Substitutions in a nanobody against a Bacillaceae response regulator

Target, a two-component system response regulator from Bacillaceae (possibly one domain of it): MYTVVLVDDSWFIRQWLKQILEQTDRYQVIAESSNGREALPIYKKHHPDIVIMDLIMDDLDGFQTLSLMKRLFPDAKVIMCSSLAQPHIIQRCLDLGAKDFIEKPYFEDLTRKLDKVLID

Starting nanobody, numbered sequentially along the chain: QVQLQESGGGLVQPGGSLRLSCAASGFDPNVLLSSWVRQAPGEGREWVSRIFAIGDAKYYADSVKGRFTIARDNVKNTLYLLMDSLKSDDTAVYYCARVGLDNETGRFYMYWGQGTQVTVSS

All structures and binding effects described here were predicted by computation, and none was measured.

1. The binder's Ile54 was changed to Asp, Lys58 to Thr and Met110 to Asp. The first two, in CDR2, had no stable target contact, while Met110 in CDR3 lay against the target's Trp11 and Phe12. With these substitutions, predicted binding improved greatly, and all three were carried forward. Asp110 touched the target's Ser10 and Phe12 and hydrogen-bonded to Ser10 and the Trp11 backbone. Elsewhere, the binder gained contacts with Trp11 and Phe12 and lost some with Trp16 and Gln19. A carboxylate suits the exposed backbone amides at the start of a helix, making Asp110 the likeliest cause, though it was not tested alone.

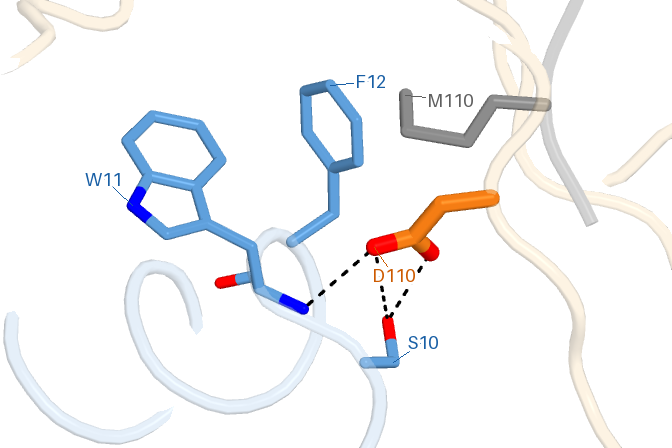
Met110 to Asp, with the old side chain in gray, the new one in orange, and target residues Ser10, Trp11 and Phe12 in blue. Throughout, dashed lines are the polar contacts of just the one model drawn; only those that persist from model to model count as bonds in the text.

2. Binder Tyr59 was changed to Gln and Arg107 to Asp. Tyr59 in CDR2 had hydrogen-bonded to target Gln19, and Arg107 in CDR3 had formed salt bridges with target Asp9 and Asp58 while resting on Ile56. The computed binding outlook was strongly negative, and neither substitution was kept. The variant could not be placed reliably on the target. An aspartate facing two other aspartates would probably be repelled, although losing Tyr59 may also have mattered.

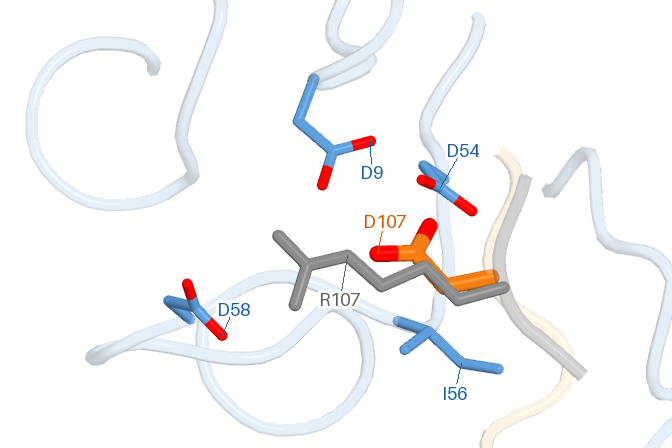
Arg107 to Asp, with target residues Asp9, Asp54, Ile56 and Asp58.

3. In the binder's CDR3, Thr105 was changed to Met, Arg107 to Asp and Asp110 to Tyr. Thr105 had grazed target Ile56 and Leu84, Arg107 had paired with Asp9 and Asp58, and Asp110 had hydrogen-bonded to Ser10 and Trp11. Against the best design so far, the variant was predicted to be a much poorer binder and was dropped. No dependable bound arrangement emerged, plausibly because two polar anchors were removed together.

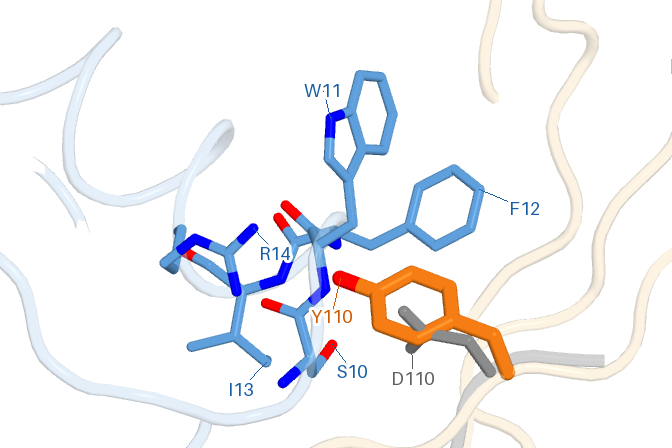
Asp110 to Tyr, overlaid on the earlier design's pose, with target residues Ser10, Trp11, Phe12, Ile13 and Arg14.

4. Binder Gly100 was changed to Ala and Asp102 to Asn, at CDR3 positions that had made no lasting target contact. With this pair, modelled binding weakened sharply, and both were discarded. The new residues also stayed clear of the target, but framework Trp47 lost its contacts with target Phe12, Gln15 and Trp16. An altered loop shape may have shifted the binder, though the contacts gave no direct explanation.

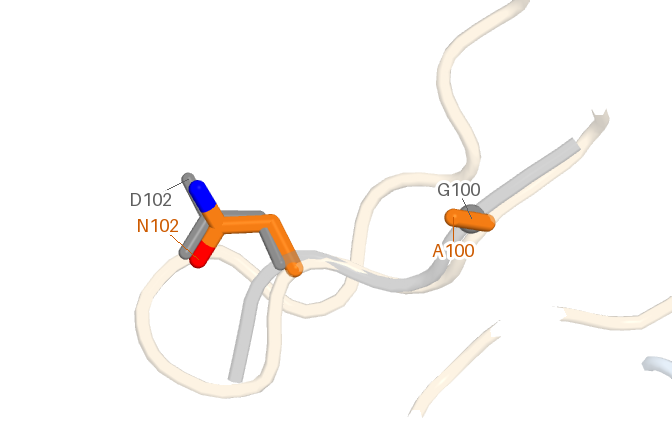
Gly100 to Ala and Asp102 to Asn, with no target residue near enough to be drawn.

5. In the binder's CDR1, Leu32 was changed to Ile and Leu33 to Ile. Leu32 had rested on target Pro105, whereas Leu33 had no consistent partner. The predicted outlook for binding was strongly negative, so both leucines stayed. Ile32 lost Pro105, while Ile33 reached target Trp16 and binder Phe108 gained target Ile13. These contacts did not readily explain so large a loss, but two adjacent beta-branched residues may have strained the loop.

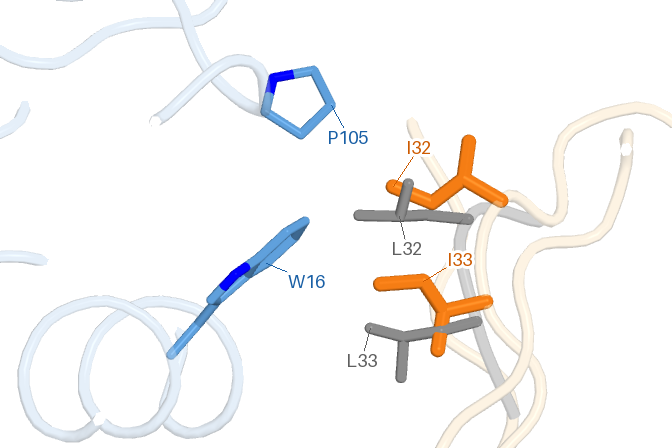
Leu32 to Ile and Leu33 to Ile, with target residues Trp16 and Pro105.

6. Binder Asp28 in CDR1 was changed to Thr, and in CDR3, Val99 to Leu and Asn103 to Arg. Only Val99 had a steady contact, with target Phe12. Compared with the best design so far, this variant was predicted to bind better, and all three substitutions were kept. Leu99 touched both Phe12 and Ile13 of the target, and binder Phe108 also met Ile13, while Thr28 and Arg103 found no regular partners. The longer leucine probably filled this hydrophobic patch more fully, although its effect was not isolated.

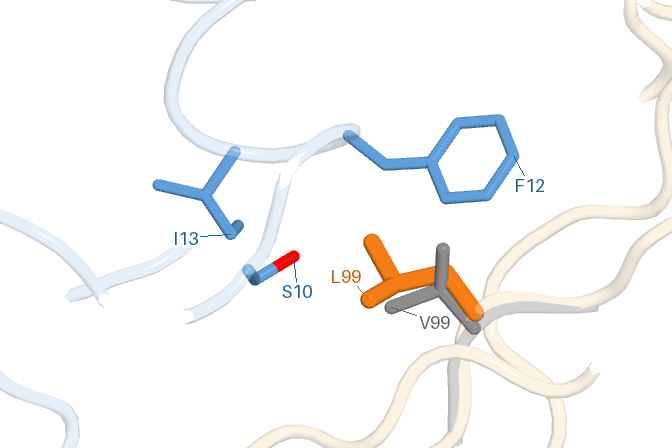
Val99 to Leu, with target residues Ser10, Phe12 and Ile13.

7. Binder Arg50 was changed to Tyr, Phe52 to Tyr and Arg98 to Ser. In CDR2, Arg50 had hydrogen-bonded to target Gln19 and Phe52 had lain against Trp16, while Arg98 in CDR3 had only brushed Phe12. With these substitutions, predicted binding held about steady, and they were not adopted. Each new residue reproduced its predecessor's contact, suggesting that tyrosine could supply both the hydrogen bond at position 50 and the aromatic surface at 52.

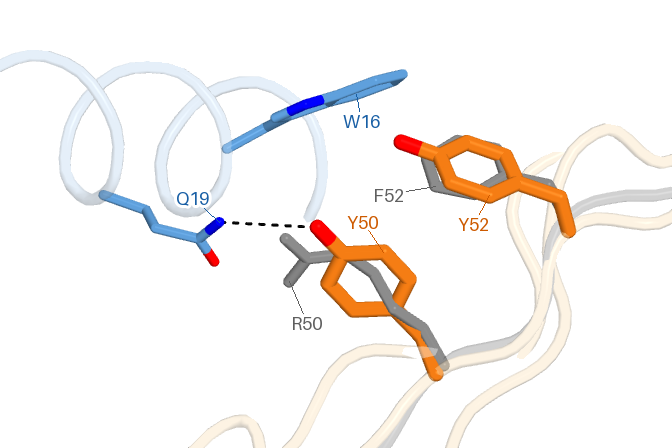
Arg50 to Tyr and Phe52 to Tyr, with target residues Trp16 and Gln19.

8. Binder Leu32 was changed to Val, Leu99 to Phe and Phe108 to Arg. Leu32 had touched target Trp16 and Pro105, Leu99 had covered Phe12 and Ile13, and Phe108 in CDR3 had sat against Ile13, Lys104 and Pro105. The modelled binding outlook was much worse, and the set was dropped. Val32 retained only Pro105, and Phe99 kept the leucine's partners. Arg108 formed a salt bridge with target Asp9, while binder Arg107 lost Asp9 and Ile56 and binder Gly106 lost its hydrogen bond to Ser83. The second arginine may have competed with the first and rearranged the loop, a cost that binder Leu101's new contacts with Ser83, Lys104 and Pro105 apparently did not offset.

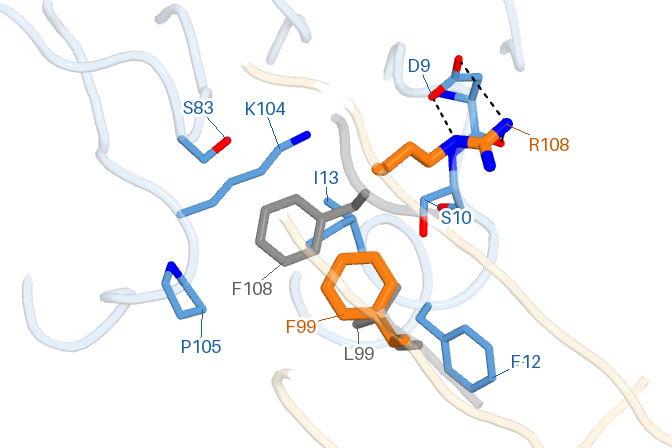
Phe108 to Arg and Leu99 to Phe, with target residues Asp9, Ser10, Phe12, Ile13, Ser83, Lys104 and Pro105.

9. Binder Phe52 was changed to Ile, and in CDR3, Leu101 to Asn and Gly106 to Glu. Phe52 had contacted target Trp16, Leu101 had skimmed Ser83, and the Gly106 backbone had hydrogen-bonded to Ser83. Against the best design so far, the substitutions were predicted to give a poorer binder and were not kept. Ile52 and Asn101 had no stable contacts, while Glu106 preserved the backbone bond and reached target Leu84. Losing the aromatic ring beside Trp16 was one plausible cause.

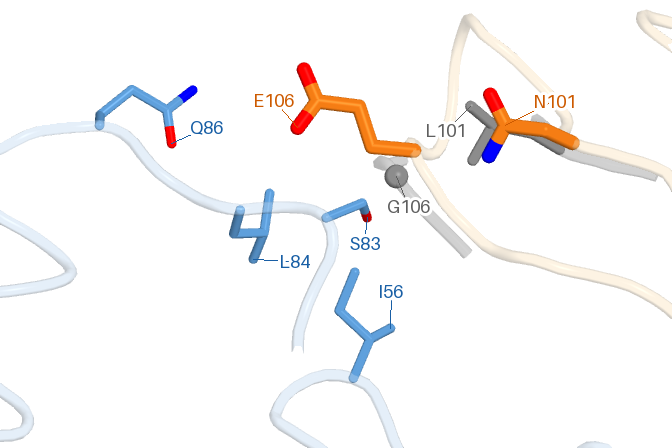
Gly106 to Glu and Leu101 to Asn, with target residues Ile56, Ser83, Leu84 and Gln86.

10. Binder Ser35 was changed to Leu and Gly106 to Tyr. Ser35 in CDR1 had lightly touched target Phe12, and Gly106 had made its backbone bond to Ser83. With these larger residues, computed binding weakened greatly, and neither was retained. Leu35 pressed against Phe12, and Tyr106 kept the bond while adding target Leu84. The added contacts did not explain the loss. Leucine may have crowded Phe12, or the loop may have needed glycine's backbone freedom.

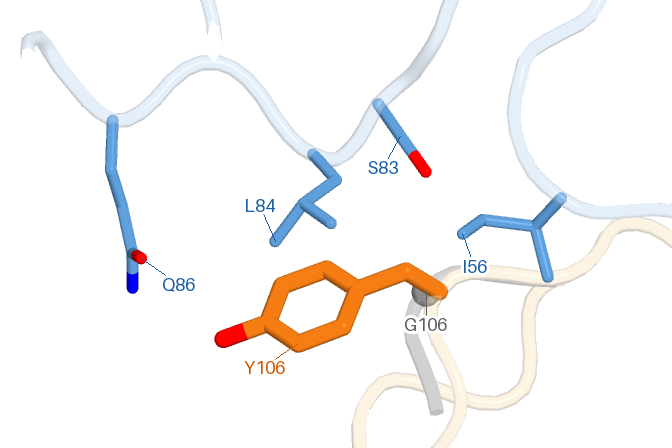
Gly106 to Tyr, with target residues Ile56, Ser83, Leu84 and Gln86.

11. Binder Leu32 was changed to Ile and Leu33 to Phe. Leu32 had lain against target Trp16 and Pro105, and Leu33 had just reached Trp16. The predicted binding outlook was positive, and both substitutions were carried forward. Phe33 settled against target Phe12 and Trp16, which binder Trp47 no longer touched, while Ile32 only grazed Trp16 and Pro105. Since Ile32 also appeared in trial 5, an aromatic ring at 33 meeting two target rings was the likelier source of the gain, although the two trials began from different designs.

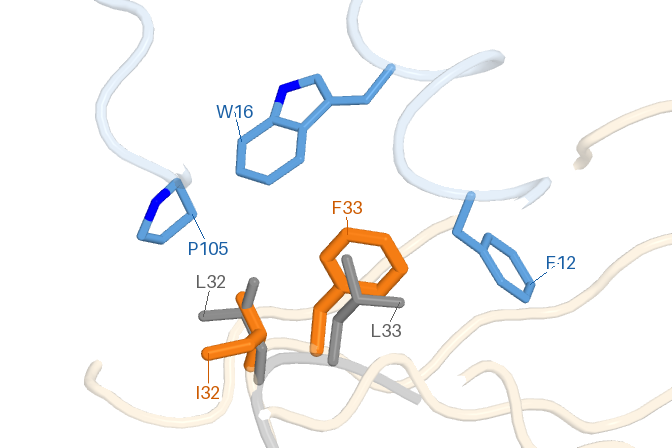
Leu32 to Ile and Leu33 to Phe, with target residues Phe12, Trp16 and Pro105.

12. Binder Ser35 was changed to Thr and Arg50 to Ile. Ser35 had contacted target Phe12, and Arg50 had hydrogen-bonded to Gln15 and Gln19. Relative to the best design so far, binding was predicted to be essentially unchanged, and the pair was not adopted. Thr35 kept Phe12, Ile50 made no steady contact, and binder Trp47 regained Phe12 and Trp16. Either the lost hydrogen bonds contributed little or the recovered packing compensated for them.

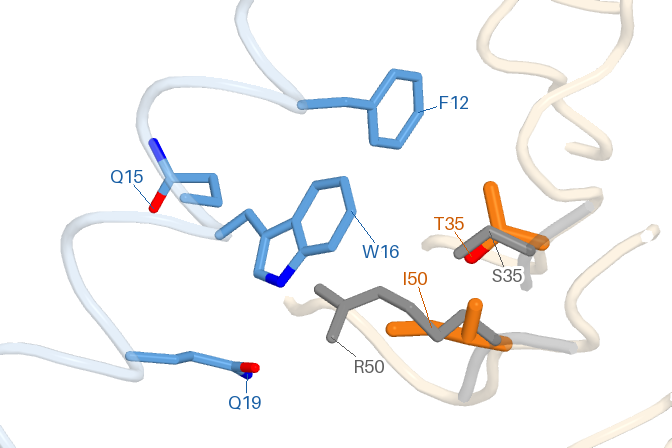
Arg50 to Ile and Ser35 to Thr, with target residues Phe12, Gln15, Trp16 and Gln19.

13. Binder Arg107 was changed to Tyr and Asp110 to Leu. Arg107 had bridged target Asp9 and Asp58, and Asp110 had bonded to Ser10 and the Trp11 backbone. With both replaced, expected binding fell steeply, and the variant was set aside. Its position on the target was uncertain. The likely reason was that tyrosine lacks the charge for those salt bridges and leucine's side chain cannot form hydrogen bonds.

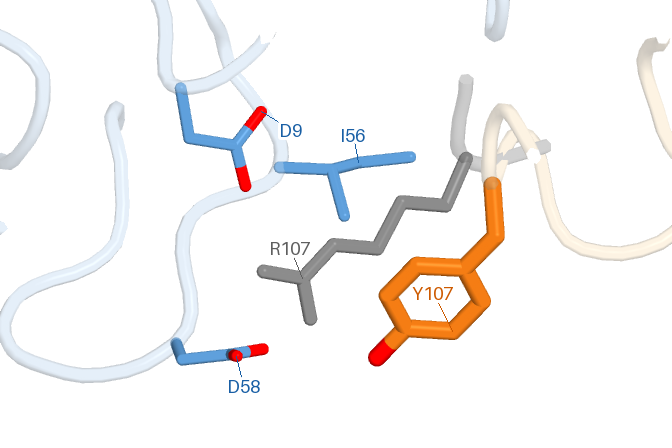
Arg107 to Tyr, with target residues Asp9, Ile56 and Asp58.

14. Binder Arg50 was changed to Pro, Arg107 to Asn and Asp110 to Gly. Their polar partners on the target had been Gln15 and Gln19, Asp9 and Asp58, and Ser10 and Trp11, respectively. The computed outlook for binding was strongly negative, and none was kept. Pro50 and Gly110 had no lasting contacts, and Asn107 merely brushed target Ile56. Packing gained by binder Ile32 and Trp47 apparently could not replace the polar bonds, and proline may also have distorted its strand.

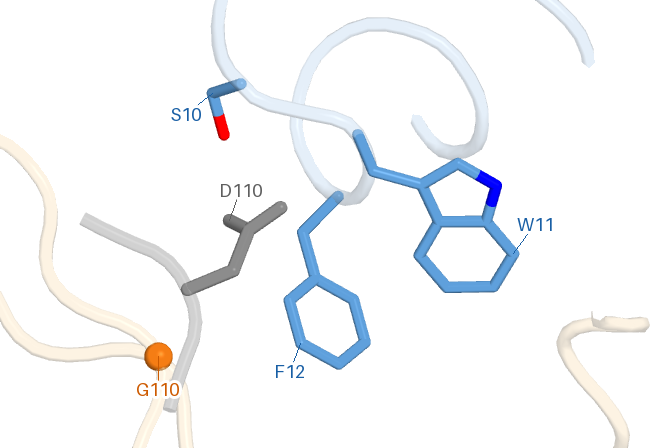
Asp110 to Gly, with target residues Ser10, Trp11 and Phe12.

15. Binder Ile32 was changed to Asn, Ser35 to Gly and Asp110 to Thr. Ile32 had skimmed target Trp16 and Pro105, Ser35 had touched Phe12, and Asp110 had hydrogen-bonded to Ser10 and Trp11. Against the best design so far, the variant was predicted to bind far more poorly and was discarded. No trustworthy complex was obtained. Threonine may have been too short and too weakly polar to replace the carboxylate, but the CDR1 substitutions could also have contributed.

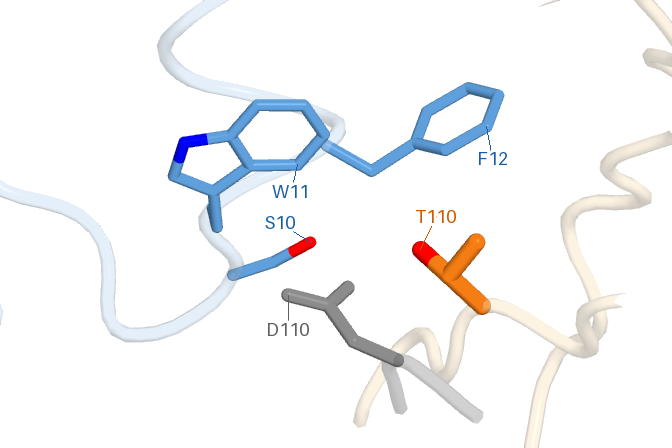
Asp110 to Thr, with target residues Ser10, Trp11 and Phe12.

The best design overall came from trial 11 and was predicted to bind far better than the start, with a confidently modelled interface. It carried the new residues Thr28, Ile32, Phe33, Asp54, Thr58, Leu99, Arg103 and Asp110.

Final sequence: QVQLQESGGGLVQPGGSLRLSCAASGFTPNVIFSSWVRQAPGEGREWVSRIFADGDATYYADSVKGRFTIARDNVKNTLYLLMDSLKSDDTAVYYCARLGLDRETGRFYDYWGQGTQVTVSS

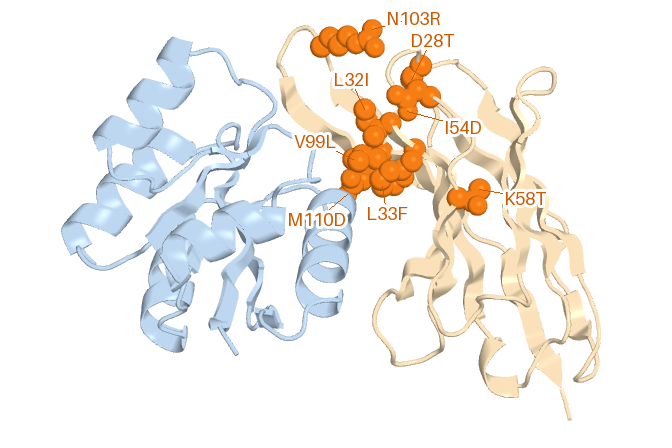
The whole final complex, with the target in pale blue, the binder in pale orange and the side chains that differ from the start as orange spheres.

The predictions favored two charged anchors in the binder's CDR3: Arg107 facing target Asp9 and Asp58, and Asp110 meeting Ser10 and the Trp11 backbone. Every trial that removed either fared much worse, though always alongside other substitutions. They also favored hydrophobic cover for the target's Trp11, Phe12, Ile13 and Trp16. This came from aromatic rings at binder positions 33, 52 and 108 and leucine at 99, supported by Ala97 and framework Val37, Arg45 and Trp112. Binder position 50 appeared more forgiving, accepting tyrosine or isoleucine.

The favored designs kept a small residue at binder position 35, where serine and threonine both seemed acceptable, and glycine at 100 and 106. On this evidence from combined substitutions, the features to avoid were an acidic or neutral residue at 107, loss of the carboxylate at 110, arginine at 108, paired isoleucines at 32 and 33, and added bulk at 35 and 106, even where it created new contacts.